# Tuning a minibinder against a FAS1 domain-containing protein

The target, from a Hyphomicrobiaceae FAS1 domain-containing protein: MADYKKLQRFRSLMEVAGLRRKIESAGPFTIFAPTDQAILGTKLASQIDFATRNKLRRVLEDHIVVGEFSWEQLAGRRSVLISLSGSKLAIDGQVGIRIGRSRITNSDVLAANGVLHIVDAVISPRDKRAPGV

The starting design, a 91-residue minibinder: SKERITISKKSSRKEIKEFARLALEGHRKGRRVIATIEGPEKEVLKLNFELAEKFEELLSLDLEEAVENLADFLAKSFEKYPELEVEVEVN

Predicted complex (target, then binder):
């Protein structure tokens, strides 16, 4: 069972954003949960850049995909999954499993409504849309 | 050349309004506006969410009305979260 203390910040963010309730009432989902150490290496919780609307919720939704995607389904191949935010997650399973700069460190952790993977960095997909296009 | 204002529960209404004006005017002029919240982690997360939503609500208002509304919101937020400190920086 995953150490509760390693994911405390991510769980708190999900709670405050109202996403925990959404995930528990629907499913299945795959969640790429960053460690507390990964979140502490960012200013995600303590800073607001007013140029981006609902940045915190969008960042969290970048980590959630509809459906169950186990290690076995992702390893050994390259995949593109669509997150709840609508962003494209390019997943490289050739050597371990990597999503951009984030790497899965603990896979296939049991979750009530799907699969959870622990990652070592906050997932930062490219901006899907440029203003004025 | 950067402009910064820090506020907390100890701040006067005038200081809170100066903070609000710097943030709202900076944003309206297309400058990058970043707020940094310090304090107990759970309360930091709560204010982060609440302030981001409030700021967005106010963008459709006349500037002076938005400044007063944001200042009221911040003053009330420090009553709810008395240990928090917020810095705005405009680049």
């Amino acid at each position: 069972m995953a150490d509760y203390k390693k994911l405390q910040r991510f769980r708190s963010l999900m709670e405050v954003a109202g996403l925990r309730r959404k995930i528990e009432s629907a499913g299945p989902f795959t969640i790429f949960a960053p460690t507390d150490q990964a979140i502490l290496g960012t200013k995600l919780a303590s800073q607001i850049d007013f140029a981006t609307r609902n940045k915190l919720r969008r960042v969290l939704e970048d980590h959630i995909v509809v459906g169950e995607f186990s290690w076995e389904q992702l390893a050994g191949r390259r995949s593109v999954l669509i997150s709840l935010s609508g962003s494209k997650l390019a997943i490289d399973g050739q050597v371990g499993i990597r999503i951009g700069r984030s790497r899965i460190t603990n896979s296939d952790v049991l979750a009530a409504n799907g699969v959870l993977h622990i990652v070592d960095a906050v997932i930062s997909p490219r901006d899907k849309r440029a203003p004025g296009v | 050349s950067k402009e910064r204002i820090t506020i907390s529960k100890k701040s006067s209404r005038k200081e809170i309004k100066e903070f609000a004006r710097l943030a709202l005017e900076g944003h309206r002029k297309g400058r990058r506006v970043i707020a940094t919240i310090e304090g107990p982690e759970k309360e930091v997360l709560k204010l982060n969410f609440e302030l981001a939503e409030k700021f967005e609500e106010l963008l459709s208002l006349d500037l002076e009305e938005a400044v007063e509304n944001l200042a009221d919101f911040l003053a009330k937020s420090f009553e709810k979260y008395p240990e928090l400190e917020v810095e705005v920086e405009v680049n």

The site has two parts. The binder's second strand pairs with target Ser46 to Phe50 through backbone hydrogen bonds, and several binder side chains gather around target Ile48 and Phe50. Alongside, the binder's second helix covers a largely nonpolar patch formed by target Leu13, Val16, Ala17 and Leu56, and reaches target Arg9 and Arg57.

All structures and binding effects here, however plausible, are computed rather than measured. Each variant adds a binder mutation to the working design, meaning the best design so far.

## 1. Ile37 to Val

Should I prioritize Ile37 to Val when choosing binders to make?

Prediction: No, expected binding falls. Binder Ile37, on the second strand, forms a backbone hydrogen bond with target Ser46. With Val, the complex cannot be modelled reliably. Val offers the same backbone groups, so that bond does not explain the drop; the shorter side chain may support the strand less well.

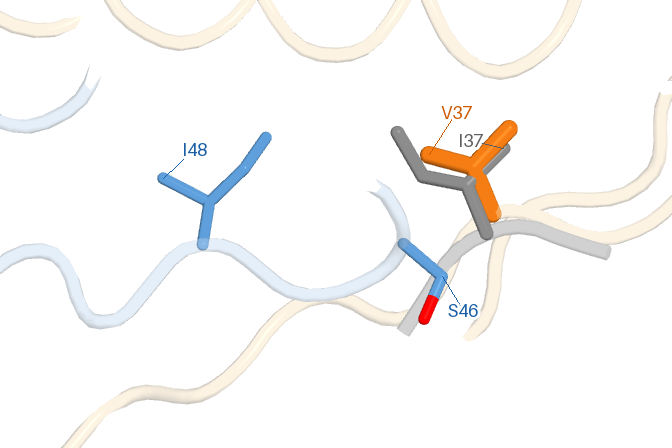
Ile37 to Val beside target Ser46 and Ile48, with the old side chain gray, the new one orange and target residues blue. Each close-up shows one of several predicted models, with close polar atoms joined by dashes; some don't hold up in repeat predictions, and the text doesn't count them.

## 2. Leu51 to Phe

I'm worried Leu51 to Phe might wreck binding. Should I be?

Prediction: Yes, binding is predicted to worsen. Binder Leu51, on the second helix, rests against target Ile48 and Phe50, whereas the variant has no dependable placement. Phe is also hydrophobic, so the likely problem is fitting its larger, rigid ring.

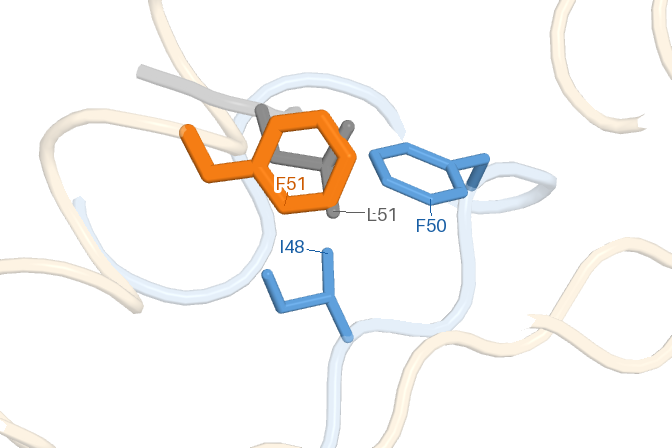
Leu51 to Phe, with target Ile48 and Phe50.

## 3. Phe49 to Val

Would Phe49 to Val give a stronger or weaker binder?

Prediction: Neither; modelled binding is comparable. From the second helix, binder Phe49 touches target Val16, Ala17, Leu56 and Arg57. Val reaches only Ala17 and Leu56, which suggests that partial nonpolar coverage is enough. The working design keeps Phe.

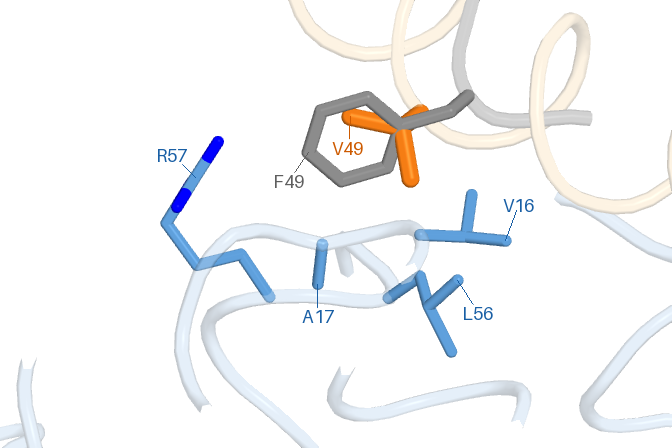
Phe49 to Val, facing target Val16, Ala17, Leu56 and Arg57.

## 4. Leu45 to Ile

If the Leu45 to Ile variant were built, would it beat the working design?

Prediction: Most likely, yes; computed binding improves. Binder Leu45, on the second helix, contacts target Leu13 and Ala45. Ile keeps Leu13 and trades Ala45 for target Val16, while binder Ala52 gains contact with target Lys55. Branching closer to the backbone may suit this nonpolar surface better. Ile45 is carried forward.

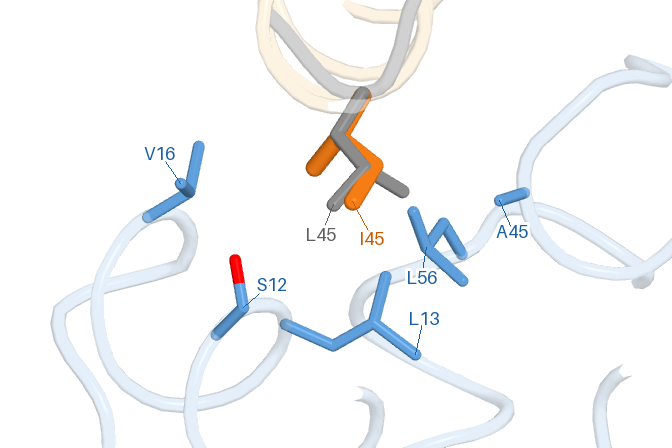
Leu45 to Ile among target Ser12, Leu13, Val16, Ala45 and Leu56.

## 5. His27 to Tyr

Does His27 to Tyr deserve priority?

Prediction: Not particularly; expected binding is about the same. Binder His27, on the first helix, lies against target Phe50 and hydrogen-bonds to its backbone. Tyr keeps the packing without the bond, and binder Ala52 loses touch with target Lys55. The bond appears dispensable, but with no gain, His stays.

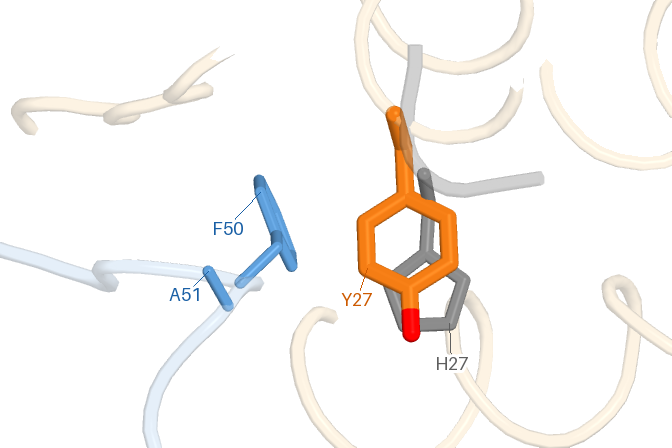
His27 to Tyr, near target Phe50 and Ala51.

## 6. Phe49 to Lys

Should I worry that Phe49 to Lys will harm binding?

Prediction: Yes, a large loss is predicted. In the working design, binder Phe49 covers target Val16, Ala17, Leu56, Arg57 and Leu60. With Lys, no trustworthy bound arrangement emerges. A positive charge is probably costly to bury among nonpolar groups, especially beside an arginine.

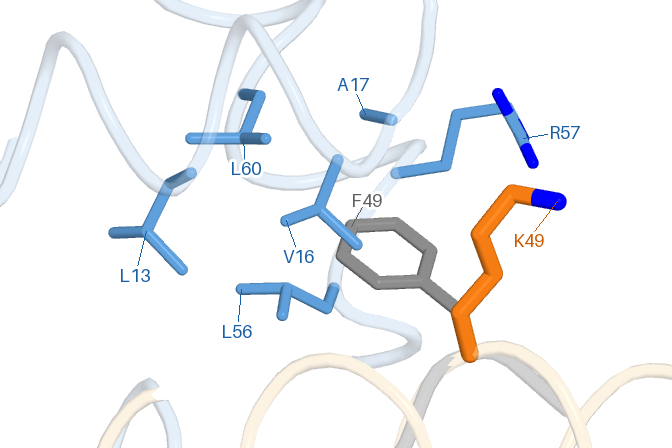
Phe49 to Lys, overlaid on the earlier design's pose, with target Leu13, Val16, Ala17, Leu56, Arg57 and Leu60.

## 7. Thr36 to Ser

Is the binder stronger or weaker with Thr36 to Ser?

Prediction: Neither; computed binding stays level. Binder Thr36, on the second strand, both hydrogen-bonds to and leans on target Gln47. Ser retains only the bond, and the contact between binder Ala52 and target Lys55 disappears. The methyl group of Thr seems to add little. The working design is unchanged.

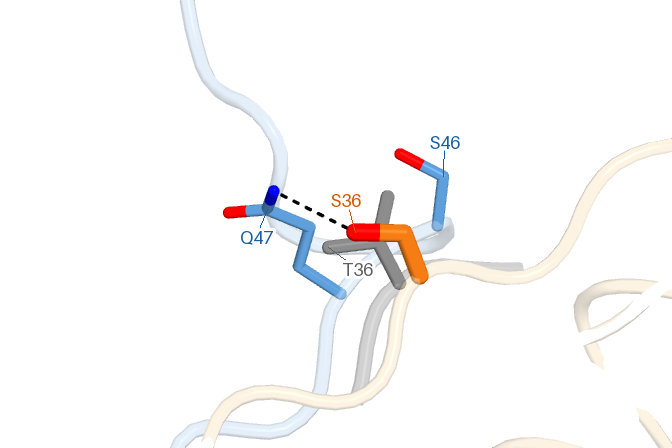
Thr36 to Ser, alongside target Ser46 and Gln47.

## 8. Asn48 to Lys

Would an Asn48 to Lys variant outperform the working design?

Prediction: Probably not; it is expected to fall far short. Binder Asn48, on the second helix, hydrogen-bonds to the backbone of target Ala45 and touches target Ile48 and Leu56. The variant cannot be placed with confidence. A short, neutral amide plausibly satisfies the target backbone where a long, charged side chain cannot fit.

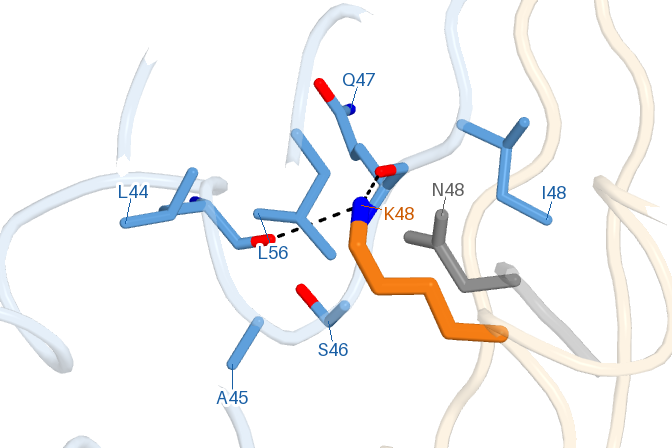
Asn48 to Lys, with target Leu44 through Ile48 and Leu56.

## 9. Glu41 to Ala

Should Glu41 to Ala be high on my list?

Prediction: No, modelled binding falls. Binder Glu41, on the second helix, forms a salt bridge with target Arg9. Ala makes no lasting target contact, and binder Ala52 parts from target Lys55. Removing the charge pair with nothing in its place probably accounts for the loss.

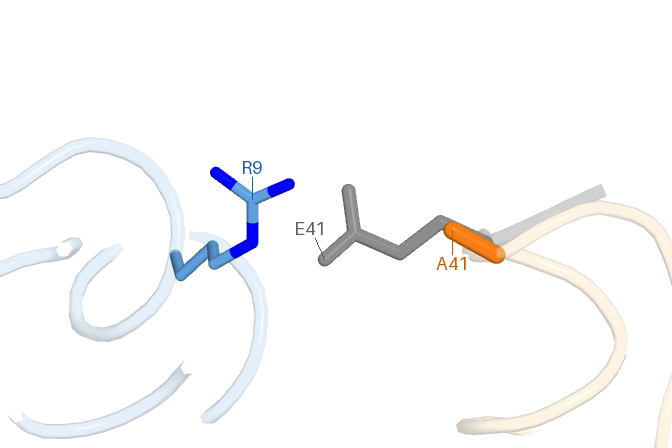
Glu41 to Ala, opposite target Arg9.

## 10. Glu41 to Trp

I'm worried Glu41 to Trp might spoil binding. Should I be?

Prediction: No, it is predicted to enhance binding greatly. The salt bridge goes, but binder Trp41 hydrogen-bonds to the backbone of target Arg9 and nestles against target Arg9, Leu13, Ile39 and Ala45. Binder Ile45 also gains contact with target Ser12, and binder Asn48 with target Ala45. In exchange, binder His27 loses its hydrogen bond to target Phe50, and binder Ala52 leaves target Ile48 and Lys55.

Read together with Ala, this suggests that the salt bridge helps, but that a broad indole ring, offering both nonpolar surface and a hydrogen-bond donor, helps much more. Trp41 joins Ile45 in the working design.

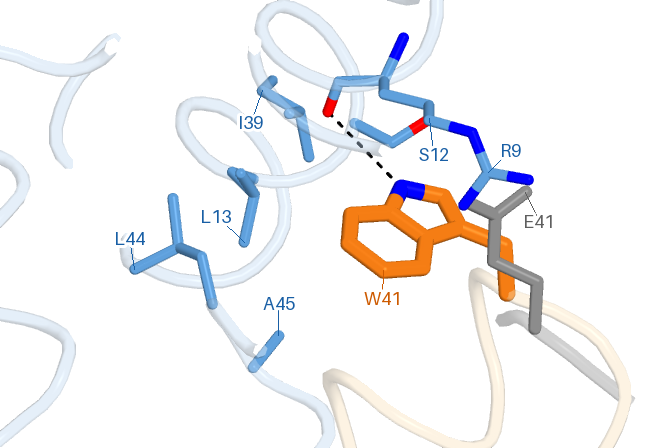
Glu41 to Trp among target Arg9, Ser12, Leu13, Ile39, Leu44 and Ala45.

## 11. His27 to Asn

Would you call a His27 to Asn variant stronger or weaker?

Prediction: Neither; expected binding is much as before. Binder His27 now simply rests on target Phe50, and the smaller Asn only grazes it. As with Tyr, the result suggests that little depends on this side chain. His is retained.

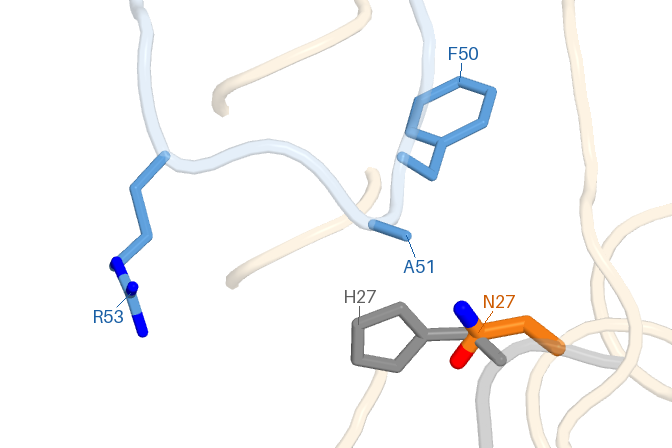
His27 to Asn, near target Phe50, Ala51 and Arg53.

## 12. Phe49 to Trp

Assuming Phe49 to Trp were built, would it beat the working design?

Prediction: Probably not; modelled binding is far weaker. Like Phe, Trp touches target Val16, Ala17, Leu56 and Arg57, so its own contacts do not explain the result. Elsewhere, binder Glu56 gains contact with target Arg53, but binder Trp41 loses its hydrogen bond to target Arg9, and binder Arg32 and Lys46 lose packing against target Asp49 and Val16, respectively. The larger ring may nudge the binder out of position.

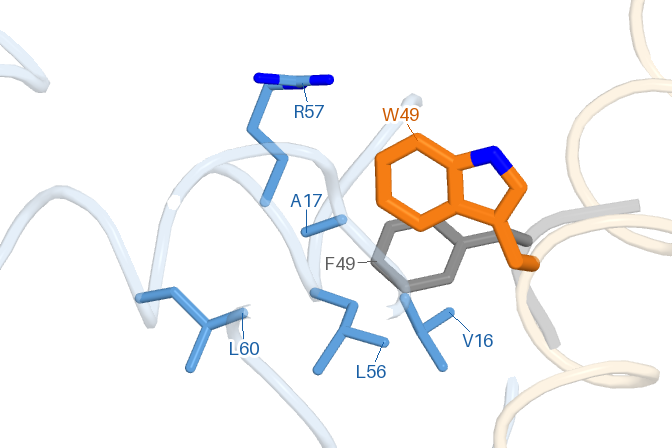
Phe49 to Trp, facing target Val16, Ala17, Leu56, Arg57 and Leu60.

## 13. Leu59 to Met

Is there a reason to prioritize Leu59 to Met?

Prediction: None in particular; computed binding hardly changes. Neither Leu nor Met makes a consistent target contact from this position on the binder's second helix, so exchanging these nonpolar residues presumably leaves the interface alone. Leu stays.

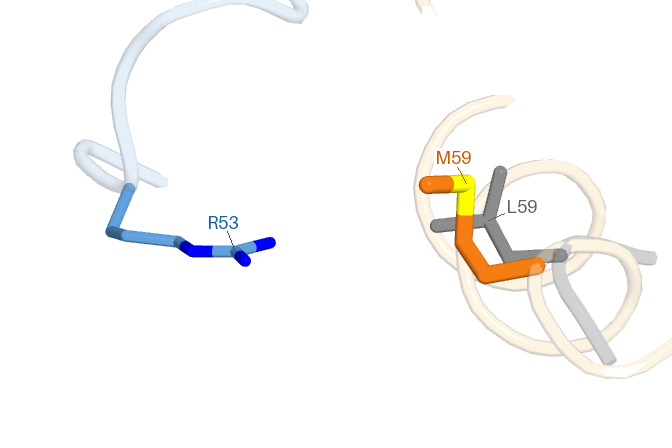
Leu59 to Met, shown with target Arg53.

## 14. Phe49 to Glu

Is Phe49 to Glu a cause for concern?

Prediction: Yes, binding is predicted to worsen sharply. Where binder Phe49 covers the patch, Glu only brushes target Val16, Leu56 and Arg57. Binder Trp41 loses its hydrogen bond to target Arg9 and binder Asn48 leaves target Leu56, although binder Ala52 regains target Ile48. Since both Glu and Lys fare badly, the patch seems to reject either charge, despite the nearby arginine.

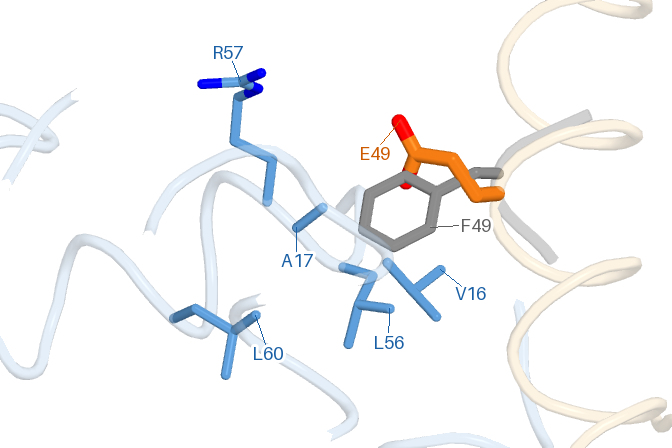
Phe49 to Glu, with target Val16, Ala17, Leu56, Arg57 and Leu60.

## 15. Ala35 to Glu

Does Ala35 to Glu make a stronger or weaker binder?

Prediction: Weaker, as modelled. Binder Ala35, on the second strand, pairs with the backbone of target Ile48 and touches target Phe50. Glu preserves both contacts, but binder Leu51 loses its hold on Phe50. A longer, charged side chain may disturb this nonpolar cluster.

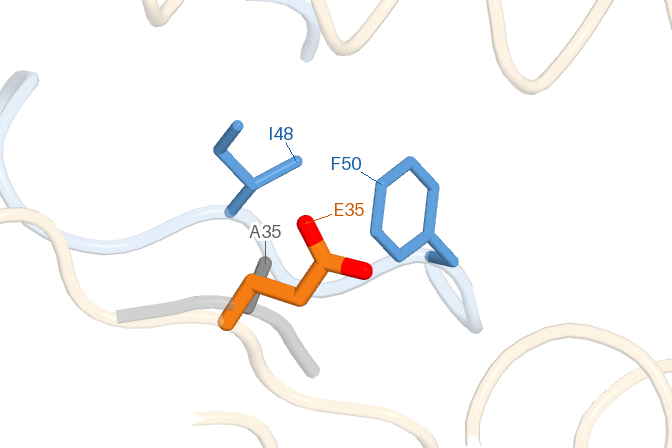
Ala35 to Glu, beside target Ile48 and Phe50.

## 16. Lys46 to Arg

Would Lys46 to Arg bind better than the working design?

Prediction: Probably not; they are expected to be even. Binder Lys46, on the second helix, lies against target Val16, and Arg does likewise. Both have a hydrocarbon stem, which is probably all this contact needs. Lys is kept.

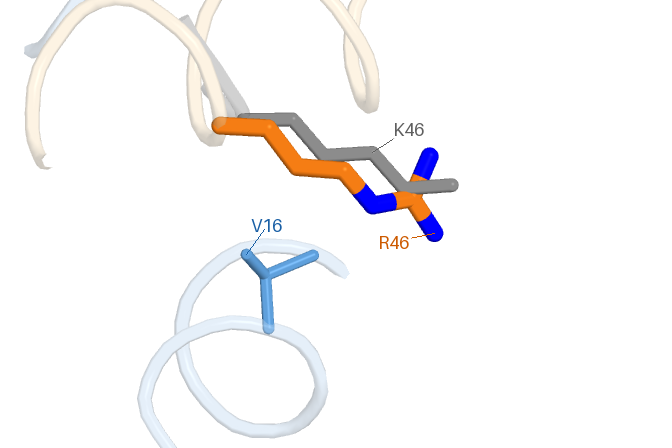
Lys46 to Arg, next to target Val16.

## 17. Val33 to Arg

Should I prioritize making Val33 to Arg?

Prediction: No, computed binding falls steeply. Binder Val33, on the second strand, meets target Phe50 through both a backbone hydrogen bond and packing. With Arg, the binder's position becomes uncertain. Losing a compact, strand-favoring hydrophobic residue may undermine both interactions.

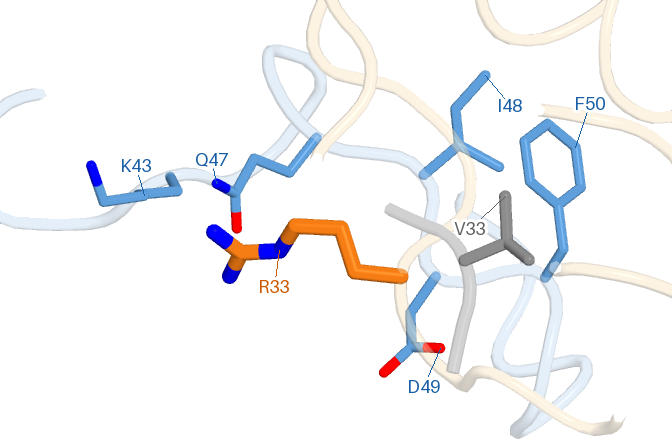
Val33 to Arg, overlaid on the earlier design's pose, with target Lys43 and Gln47 through Phe50.

## 18. Ala35 to His

Should I fear that Ala35 to His will damage binding?

Prediction: Yes, predicted binding is far worse. Like Ala, His pairs with the backbone of target Ile48 and touches target Phe50. However, binder Ile34 loses contact with target Asp49, and binder Trp41 loses its hydrogen bond to target Arg9. Together with Glu, this suggests that there is room here for only a small side chain.

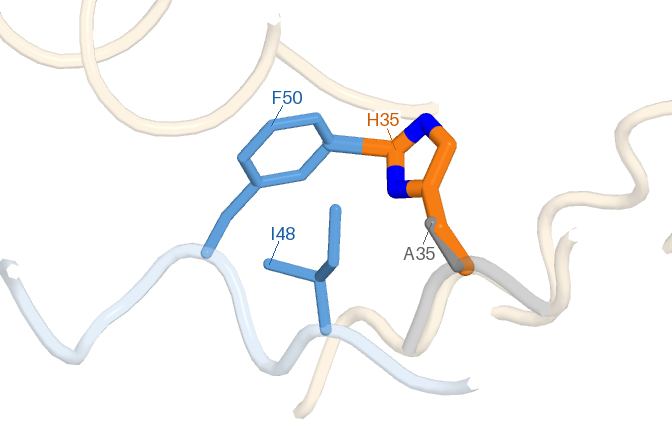
Ala35 to His, beside target Ile48 and Phe50.

## What this target wants from a binder

The best design overall combines Leu45 to Ile with Glu41 to Trp. It is predicted to bind far better than the starting design, and its interface is modelled with confidence.

Final sequence: SKERITISKKSSRKEIKEFARLALEGHRKGRRVIATIEGPWKEVIKLNFELAEKFEELLSLDLEEAVENLADFLAKSFEKYPELEVEVEVN

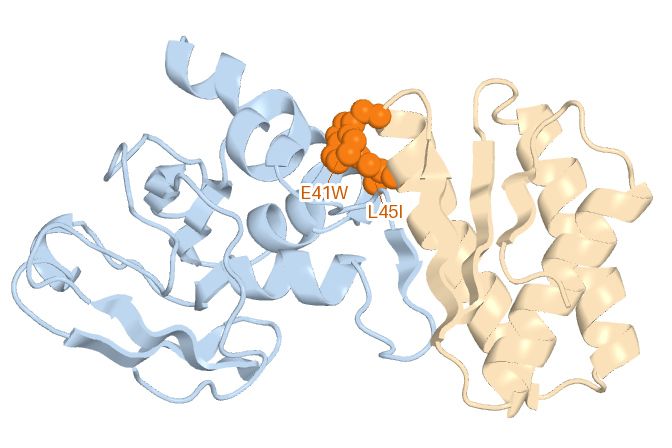
The final complex, with the target pale blue, the binder pale orange and the changed side chains, Trp41 and Ile45, as orange spheres.

On the binder's second helix, the predictions favor Trp at 41, reaching target Arg9, Leu13, Ile39 and Ala45, and Ile at 45, against target Leu13 and Val16. They also favor keeping binder Asn48, which bonds to the target backbone, and Leu rather than Phe at 51. Binder position 49 does best with a nonpolar residue such as Phe or Val; Lys, Glu and the bulkier Trp all bring large predicted losses.

On the binder's second strand, they favor Val33, a small Ala35 and Ile37, whose backbones pair with target Phe50, Ile48 and Ser46. Binder positions 27, 36, 46 and 59 tolerate the mutations tried, without gain. Above all, the predictions favor keeping charge off the target's nonpolar patch and avoiding extra bulk or charge at binder positions 33, 35 and 51, around target Phe50.